Our target is an acetyltransferase from Bacteroidota, or possibly one domain of it, and our binder is a nanobody of 114 residues.

The target's sequence: MKTAKELMLASEPYRAMGKELFEDRQYAKEELYKYNSLAPSKIKERNQIIKKLFAKTGSRLFIEPPFRCDYGYNIEIGDNFYANYNCTILDGAKVSIGENVMFAPNVSLFTAGHPIHATPRNEGVGICLSYYYRRQCMDRR

The starting nanobody: QVQLVESGGGLVQVGGSLRLSCVVSGSISSGGRMGWYRQAPGKRREMVADIWPNGRANYAGSVKGRFTISRDNAKKTSYLQMNNVKPEDTGVYYCRLRSSDIYWGQGTQVTVSS

Computed backbone of the complex, before any changes:
Amino acid sequence: MKTAKELMLASEPYRAMGKELFEDRQYAKEELYKYNSLAPSKIKERNQIIKKLFAKTGSRLFIEPPFRCDYGYNIEIGDNFYANYNCTILDGAKVSIGENVMFAPNVSLFTAGHPIHATPRNEGVGICLSYYYRRQCMDRR
Amino acid sequence: QVQLVESGGGLVQVGGSLRLSCVVSGSISSGGRMGWYRQAPGKRREMVADIWPNGRANYAGSVKGRFTISRDNAKKTSYLQMNNVKPEDTGVYYCRLRSSDIYWGQGTQVTVSS
């Protein structure tokens, strides 16, 4: 049986990880507050925030505000990405979105610790549903 | 495929200065938090400084006011400017990227001599 001190020492990296992840979520929230507060005409400024926030983007993208995500740096998107209003990506795990993907309004991606990969389609298919429906998003190859 | 390559390490006299660089290669944007960690012999690896893509930085208490972290997002590079170095700054310095995964460089030795 480990002593309380031994358990505390073993948990030091874990607590540091928890604090780090909280700080990363706060950073994303602050950047997205700026994103969602910009006037409609500030398209370039919104795109610059996304390009700094996401792990990978293409050159052309358009995400209608409001947009929300947990981290941003777990999200990779291909070129010509479009997302309509109220897109939410809870990227606790890797989210990969292919080329030419278009999201309808109110698309939500909830990783729940599992990577999500959206296959590229010109029809705007990247159907990612609430927590209760996410099996379709999680069962991609 | 993502690689982090540190450079700029070496021998430096107490009170001197040294600048470390870390270049990220591979198919990845500048979206993650970049950082510098260090490990002295027999010690745990510890955070020295980190910096978000918007330029906001954090420092360990032991280096505040002496070290400066910066980043160039276009070059996918972070820099650690080490000023007024002390013997306790001796160790291997590792670049870290927190992105979709955690990536580490191989490390660069910094030795502070009196």

Numbering runs sequentially along each chain, without an antibody numbering scheme. Every structure and binding effect we discuss is computed, and none is measured.

The site includes a helical face carrying the target's E20, E23, D24, Y27, E30 and E31, and loops around its A55 and Y73. At the start, the nanobody's CDR1 hydrogen-bonds to the A55 loop, CDR2 lies against Y27, CDR3 reaches Y73, and arginines from each CDR meet the acidic residues. Each mutant is built on the best design so far, our working design, and compared with it.

We begin in CDR2 with N54→K, and predicted binding is much weaker. The asparagine rests on the target's Y27 and hydrogen-bonds to both Y27 and E31. Lysine might seem a natural partner for a glutamate, but the model cannot place this mutant reliably. The short amide probably fits where a long, charged chain does not, and we keep it.

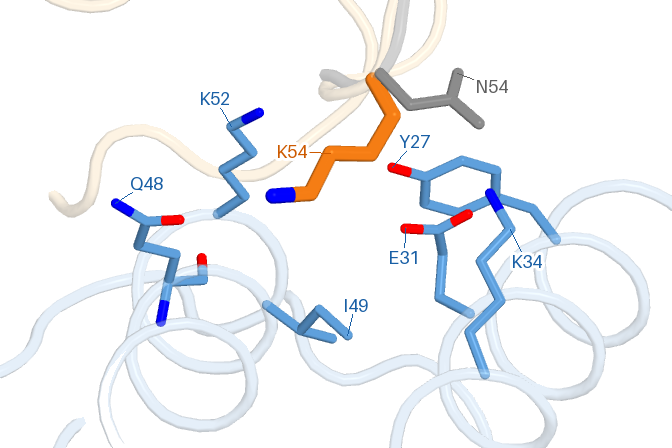
N54→K laid onto the earlier pose near the target's Y27, E31 and K52, with the old side chain gray, the new one orange and target residues blue. In every panel, a dashed line is a polar contact in that particular model; the description keeps to bonds found in a majority of the models.

Nearby, W52→F gives stronger predicted binding. Tryptophan lies against the target's E23 and Y27, while phenylalanine keeps the contact with Y27 and leaves E23. A smaller aromatic ring may settle more easily against the helix. This becomes the working design.

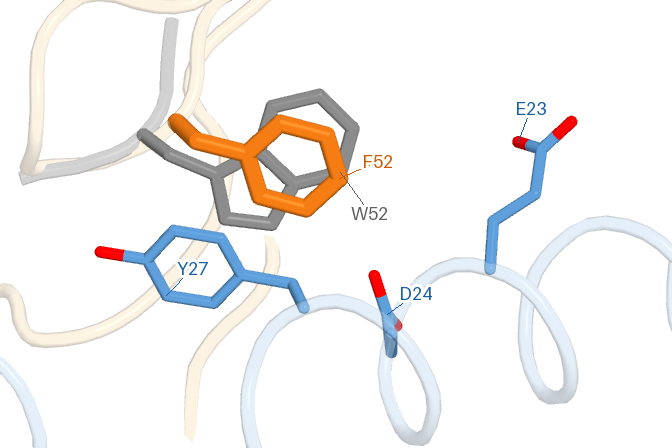
W52→F beside the target's E23, D24 and Y27.

With S29→F/R33→K/S100→G, predicted binding is stronger again. In CDR1, F29 gives up the serine's hydrogen bond to the target's A55 and only grazes that loop, but the binder's S30 and G31 gain backbone bonds to A55 and F54. The salt bridges from position 33 shift from the target's E23 and D24 to E20 and D24. In CDR3, G100 retains the backbone bond to the target's Y73. We cannot divide the credit, and all three changes go forward.

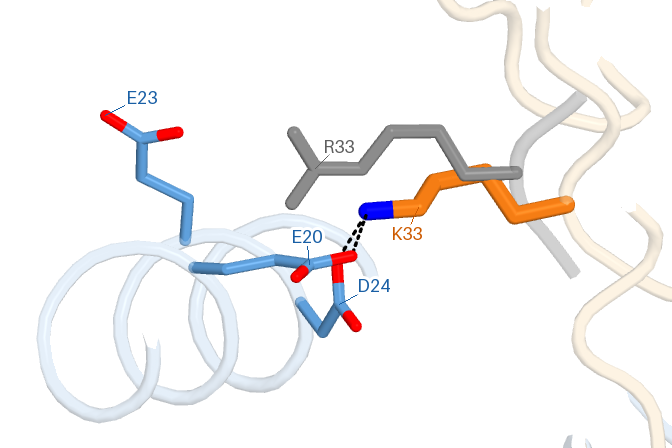
R33→K with the target's E20, E23 and D24.

Now take G31→Y/R56→T/R96→H. Predicted binding is far weaker, and no dependable pose emerges. In the working design, G31 bonds backbone to backbone with the target's F54 and A55, where a tyrosine may find little room. R56 and R96 form salt bridges with the target's E30 and E20, which threonine and a mostly neutral histidine are unlikely to replace. Any of these could matter, and none is kept.

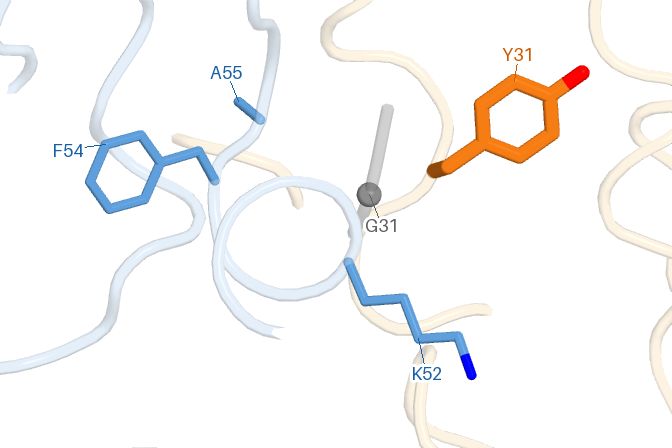
G31→Y laid onto the earlier pose, near the target's K52, F54 and A55.

For F52→K, predicted binding is much weaker. The phenylalanine sits against the target's D24 and Y27, and the lysine still touches Y27 while forming a salt bridge with D24. Elsewhere, though, the binder's S30, N54 and R98 lose their bonds to A55, E31 and E20. The ring may help seat the whole nanobody, so it stays.

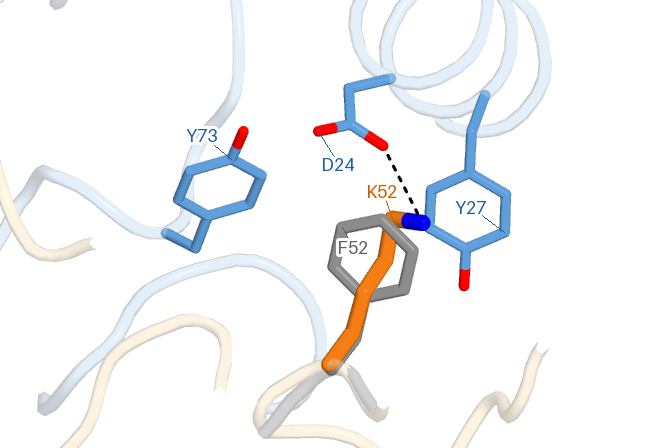
F52→K near the target's D24, Y27 and Y73, with the old binder laid onto the new pose.

The mutant S30→D/K33→Q/R56→F also has far weaker predicted binding, and its position on the target is uncertain. It alters a serine that bonds to the backbone of the target's A55 and T57, and removes the charges that pair with E20, D24 and E30. Making the binder more negative against an acidic helix is a plausible cause, so far as we can tell from combined changes. We discard it.

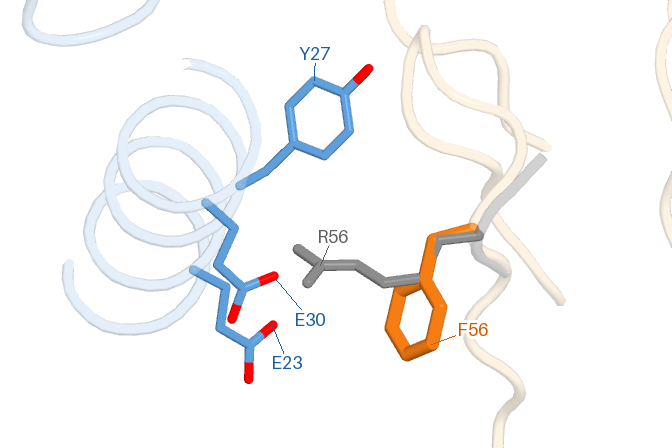
R56→F laid onto the earlier pose, beside the target's E23, Y27 and E30.

A57→T, in CDR2, makes predicted binding weaker. Neither residue holds a consistent contact with the target. The binder's S30 loses its backbone bond to A55, but the contacts do not explain why, and the working design is unchanged.

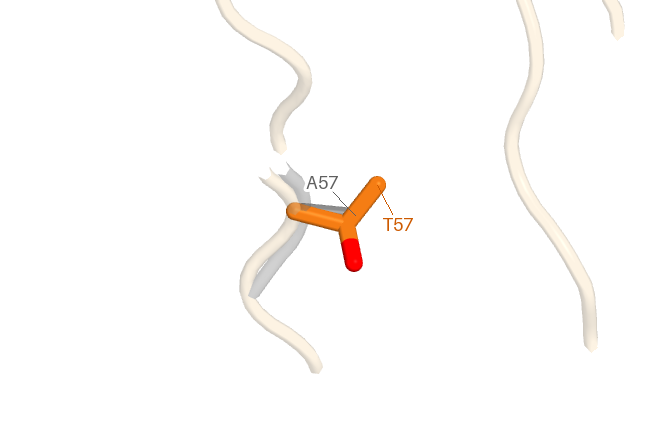
A57→T with the old binder laid onto the new pose, and no target residue close enough to draw.

Predicted binding is stronger with P53→G. Proline presses against the target's Y27 and K52, whereas glycine only brushes them. In exchange, the binder's N54 gains a hydrogen bond to Y27, and G100 gains one to the target's N74. A freer CDR2 backbone may let other residues settle better, and we carry the glycine forward.

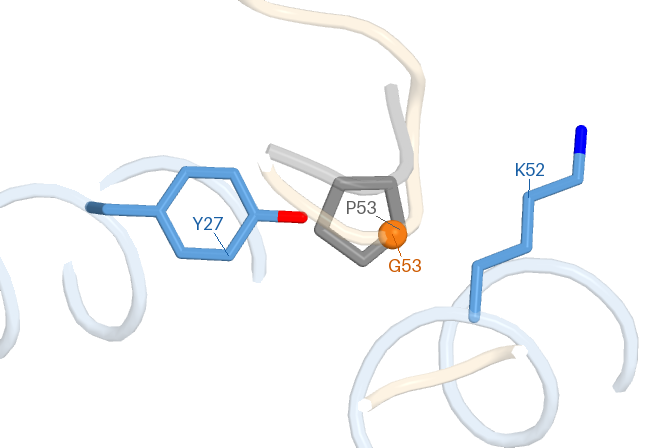
P53→G beside the target's Y27 and K52.

Next comes F29→Y/A57→T/S99→A, with stronger predicted binding. Where F29 has no lasting contact, Y29 lies against the target's A55 and K56, and the binder's S27 gains a hydrogen bond to K56. Position 99 stays in light contact and position 57 stays clear. Notice that A57→T, unfavorable alone earlier, is part of this gain. Better CDR1 contact is a reasonable but unisolated explanation, and we adopt all three changes.

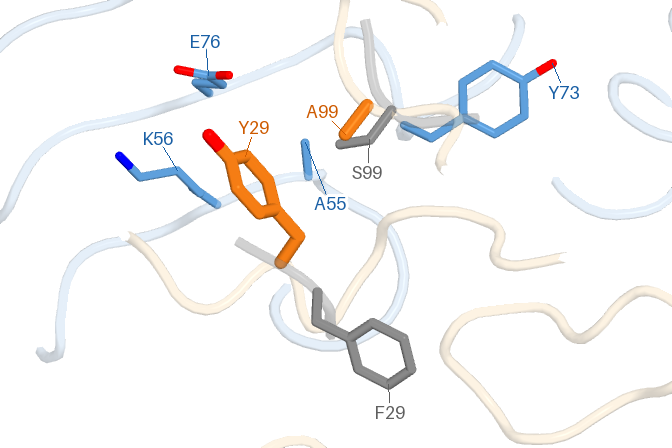
S99→A and F29→Y with the target's A55, K56, Y73 and E76.

K33→R/F52→Y/G100→A leaves predicted binding much weaker. The arginine pairs with the target's E23 and D24, abandoning E20 and Y73. Y52 adds a hydrogen bond to D24, but A100 loses the glycine's bonds to Y73 and N74, and CDR1 loosens at the target's A55 and K56. The losses appear to outweigh the new bond, and we set this mutant aside.

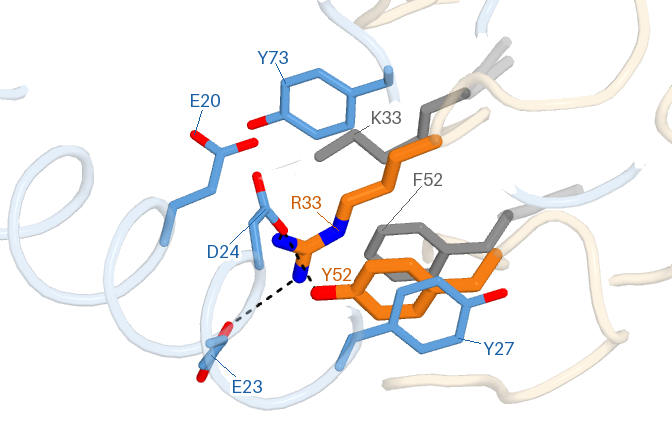
K33→R and F52→Y with the target's E20, E23, D24, Y27 and Y73.

When we make G31→D/K33→H/F52→W, predicted binding is far weaker, with no trustworthy placement. Aspartate adds a charged side chain where glycine bonds to the backbone of the target's F54. Histidine probably cannot sustain the lysine's salt bridges to E20 and D24, and tryptophan restores a ring already less favored on its own. We keep none of them.

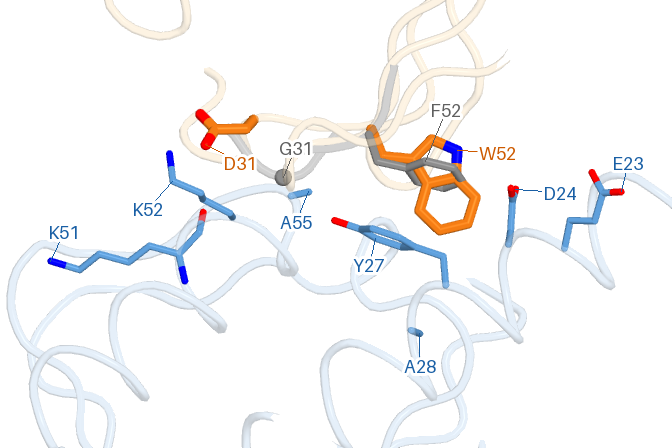
G31→D and F52→W laid onto the earlier pose, near the target's D24, Y27, K52 and A55.

For S30→G/G31→L/G53→L, predicted binding is much weaker too, and the model settles on no clear pose. The binder's S30 and G31 pair with the backbone of the target's A55 and F54, and G53 sits just off Y27 and K52. Leucines could crowd these close approaches or restrict the loops. The working design stands.

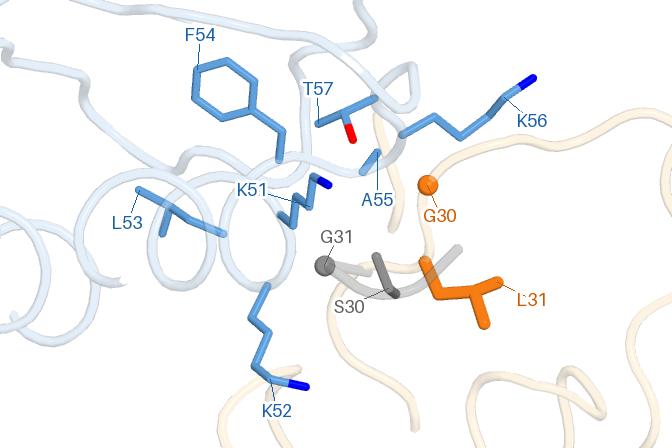
S30→G and G31→L laid onto the earlier pose, along the target's K51 to T57.

In CDR3, A99→Y produces much weaker predicted binding. Alanine only skims the target, while tyrosine lies against its A55, N74 and K94 and hydrogen-bonds to E76. Yet the binder's S27 loses its bond to K56, and Y29 trades its close fit against A55 for a backbone bond. The large ring may disturb CDR1 despite making contacts of its own, so alanine remains.

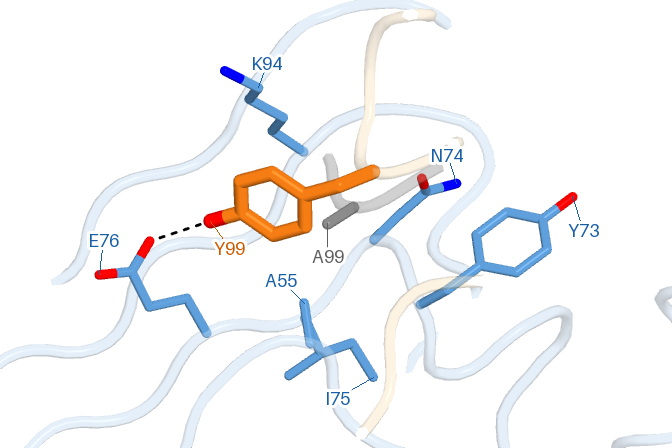
A99→Y among the target's A55, Y73, N74, E76 and K94.

One position along, G100→P makes predicted binding weaker. Proline nestles against the target's N74, E76 and K94, but the glycine's backbone bonds to Y73 and N74 disappear, as does the bond from the binder's S30 to A55. Proline has no backbone NH and constrains the loop, which could account for this. We retain glycine.

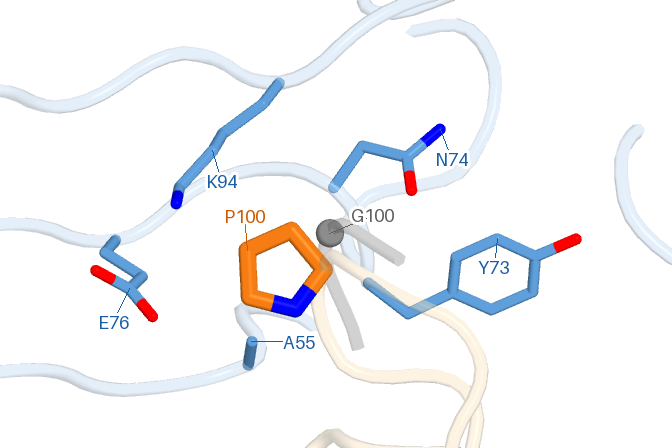
G100→P near the target's Y73, N74, E76 and K94.

With R98→M, predicted binding is about the same. Methionine preserves the contact with the target's Y73 and drops the salt bridge to E20. That bridge seems dispensable, perhaps because the binder's K33 and R96 also pair with E20. With no gain, arginine stays.

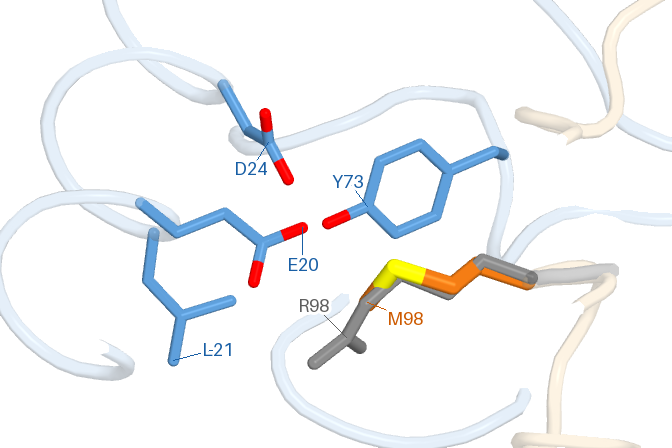
R98→M with the target's E20, L21, D24 and Y73.

I28→V/Y29→L/R96→Y gives weaker predicted binding. Position 28 remains marginal, leucine loses the tyrosine's snug contact with the target's A55 and K56, and Y96 only grazes E20 where arginine forms a salt bridge. The binder's S30 gains hydrogen bonds along the A55 loop, apparently too little to compensate. These changes are dropped.

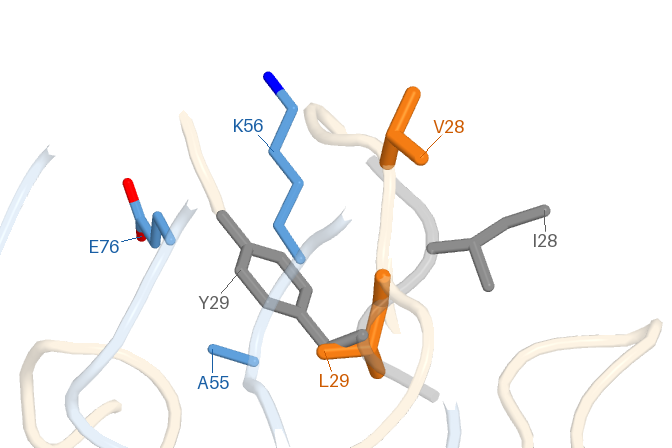
Y29→L and I28→V near the target's A55, K56 and E76.

With F52→Y/G53→P/G100→A, predicted binding is much weaker. Tyrosine again hydrogen-bonds to the target's D24, and proline returns to Y27 and K52. A100 keeps the backbone bond to Y73 but loses the one to N74, while the binder's S27 lets go of K56. Reversing the helpful P53→G may contribute, though we cannot separate the changes, and none is kept.

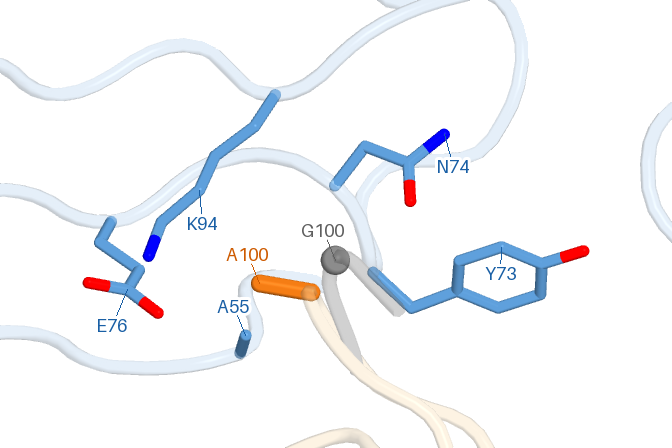
G100→A near the target's Y73, N74, E76 and K94.

The best design overall therefore carries S29→Y/R33→K/W52→F/P53→G/A57→T/S99→A/S100→G. Its predicted binding is far stronger than the starting nanobody's, and its interface is modelled with confidence.

Its sequence: QVQLVESGGGLVQVGGSLRLSCVVSGSIYSGGKMGWYRQAPGKRREMVADIFGNGRTNYAGSVKGRFTISRDNAKKTSYLQMNNVKPEDTGVYYCRLRAGDIYWGQGTQVTVSS

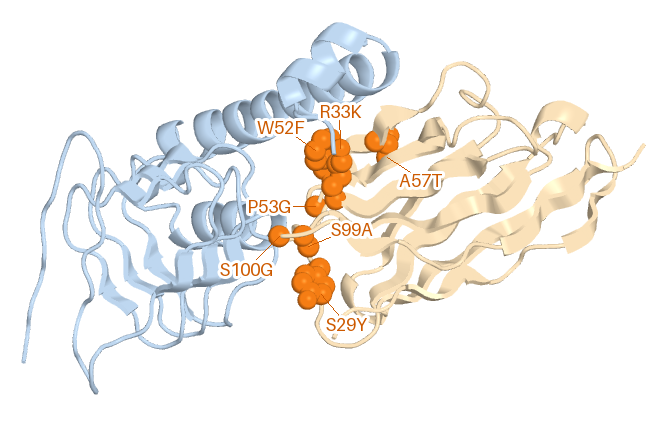
The final complex, with the target pale blue, the binder pale orange and side chains that differ from the start as orange spheres.

So what does this target want from a binder? Against its acidic helix, the predictions favor positive residues: K33 for E20 and D24, R96 for E20, and R56 for E30, although these were only changed in combinations. Binder position 98 can do without its charge when it still contacts Y73. Around the target's Y27, they favor a compact aromatic ring at binder position 52, glycine at 53 and asparagine at 54.

Along the target's loops, the predictions favor close backbone pairing, with the binder's S30 and G31 against A55 and F54, and G100 against Y73 and N74. The binder's S27 and Y29 hold the target's K56, with a small residue at 99 alongside. What they disfavor is lysine at binder positions 52 or 54, a bulky ring at 99, proline at 100 and, less certainly, anything larger than glycine at 31. Above all, they disfavor a new local contact that costs the hydrogen bonds holding the rest of the interface together.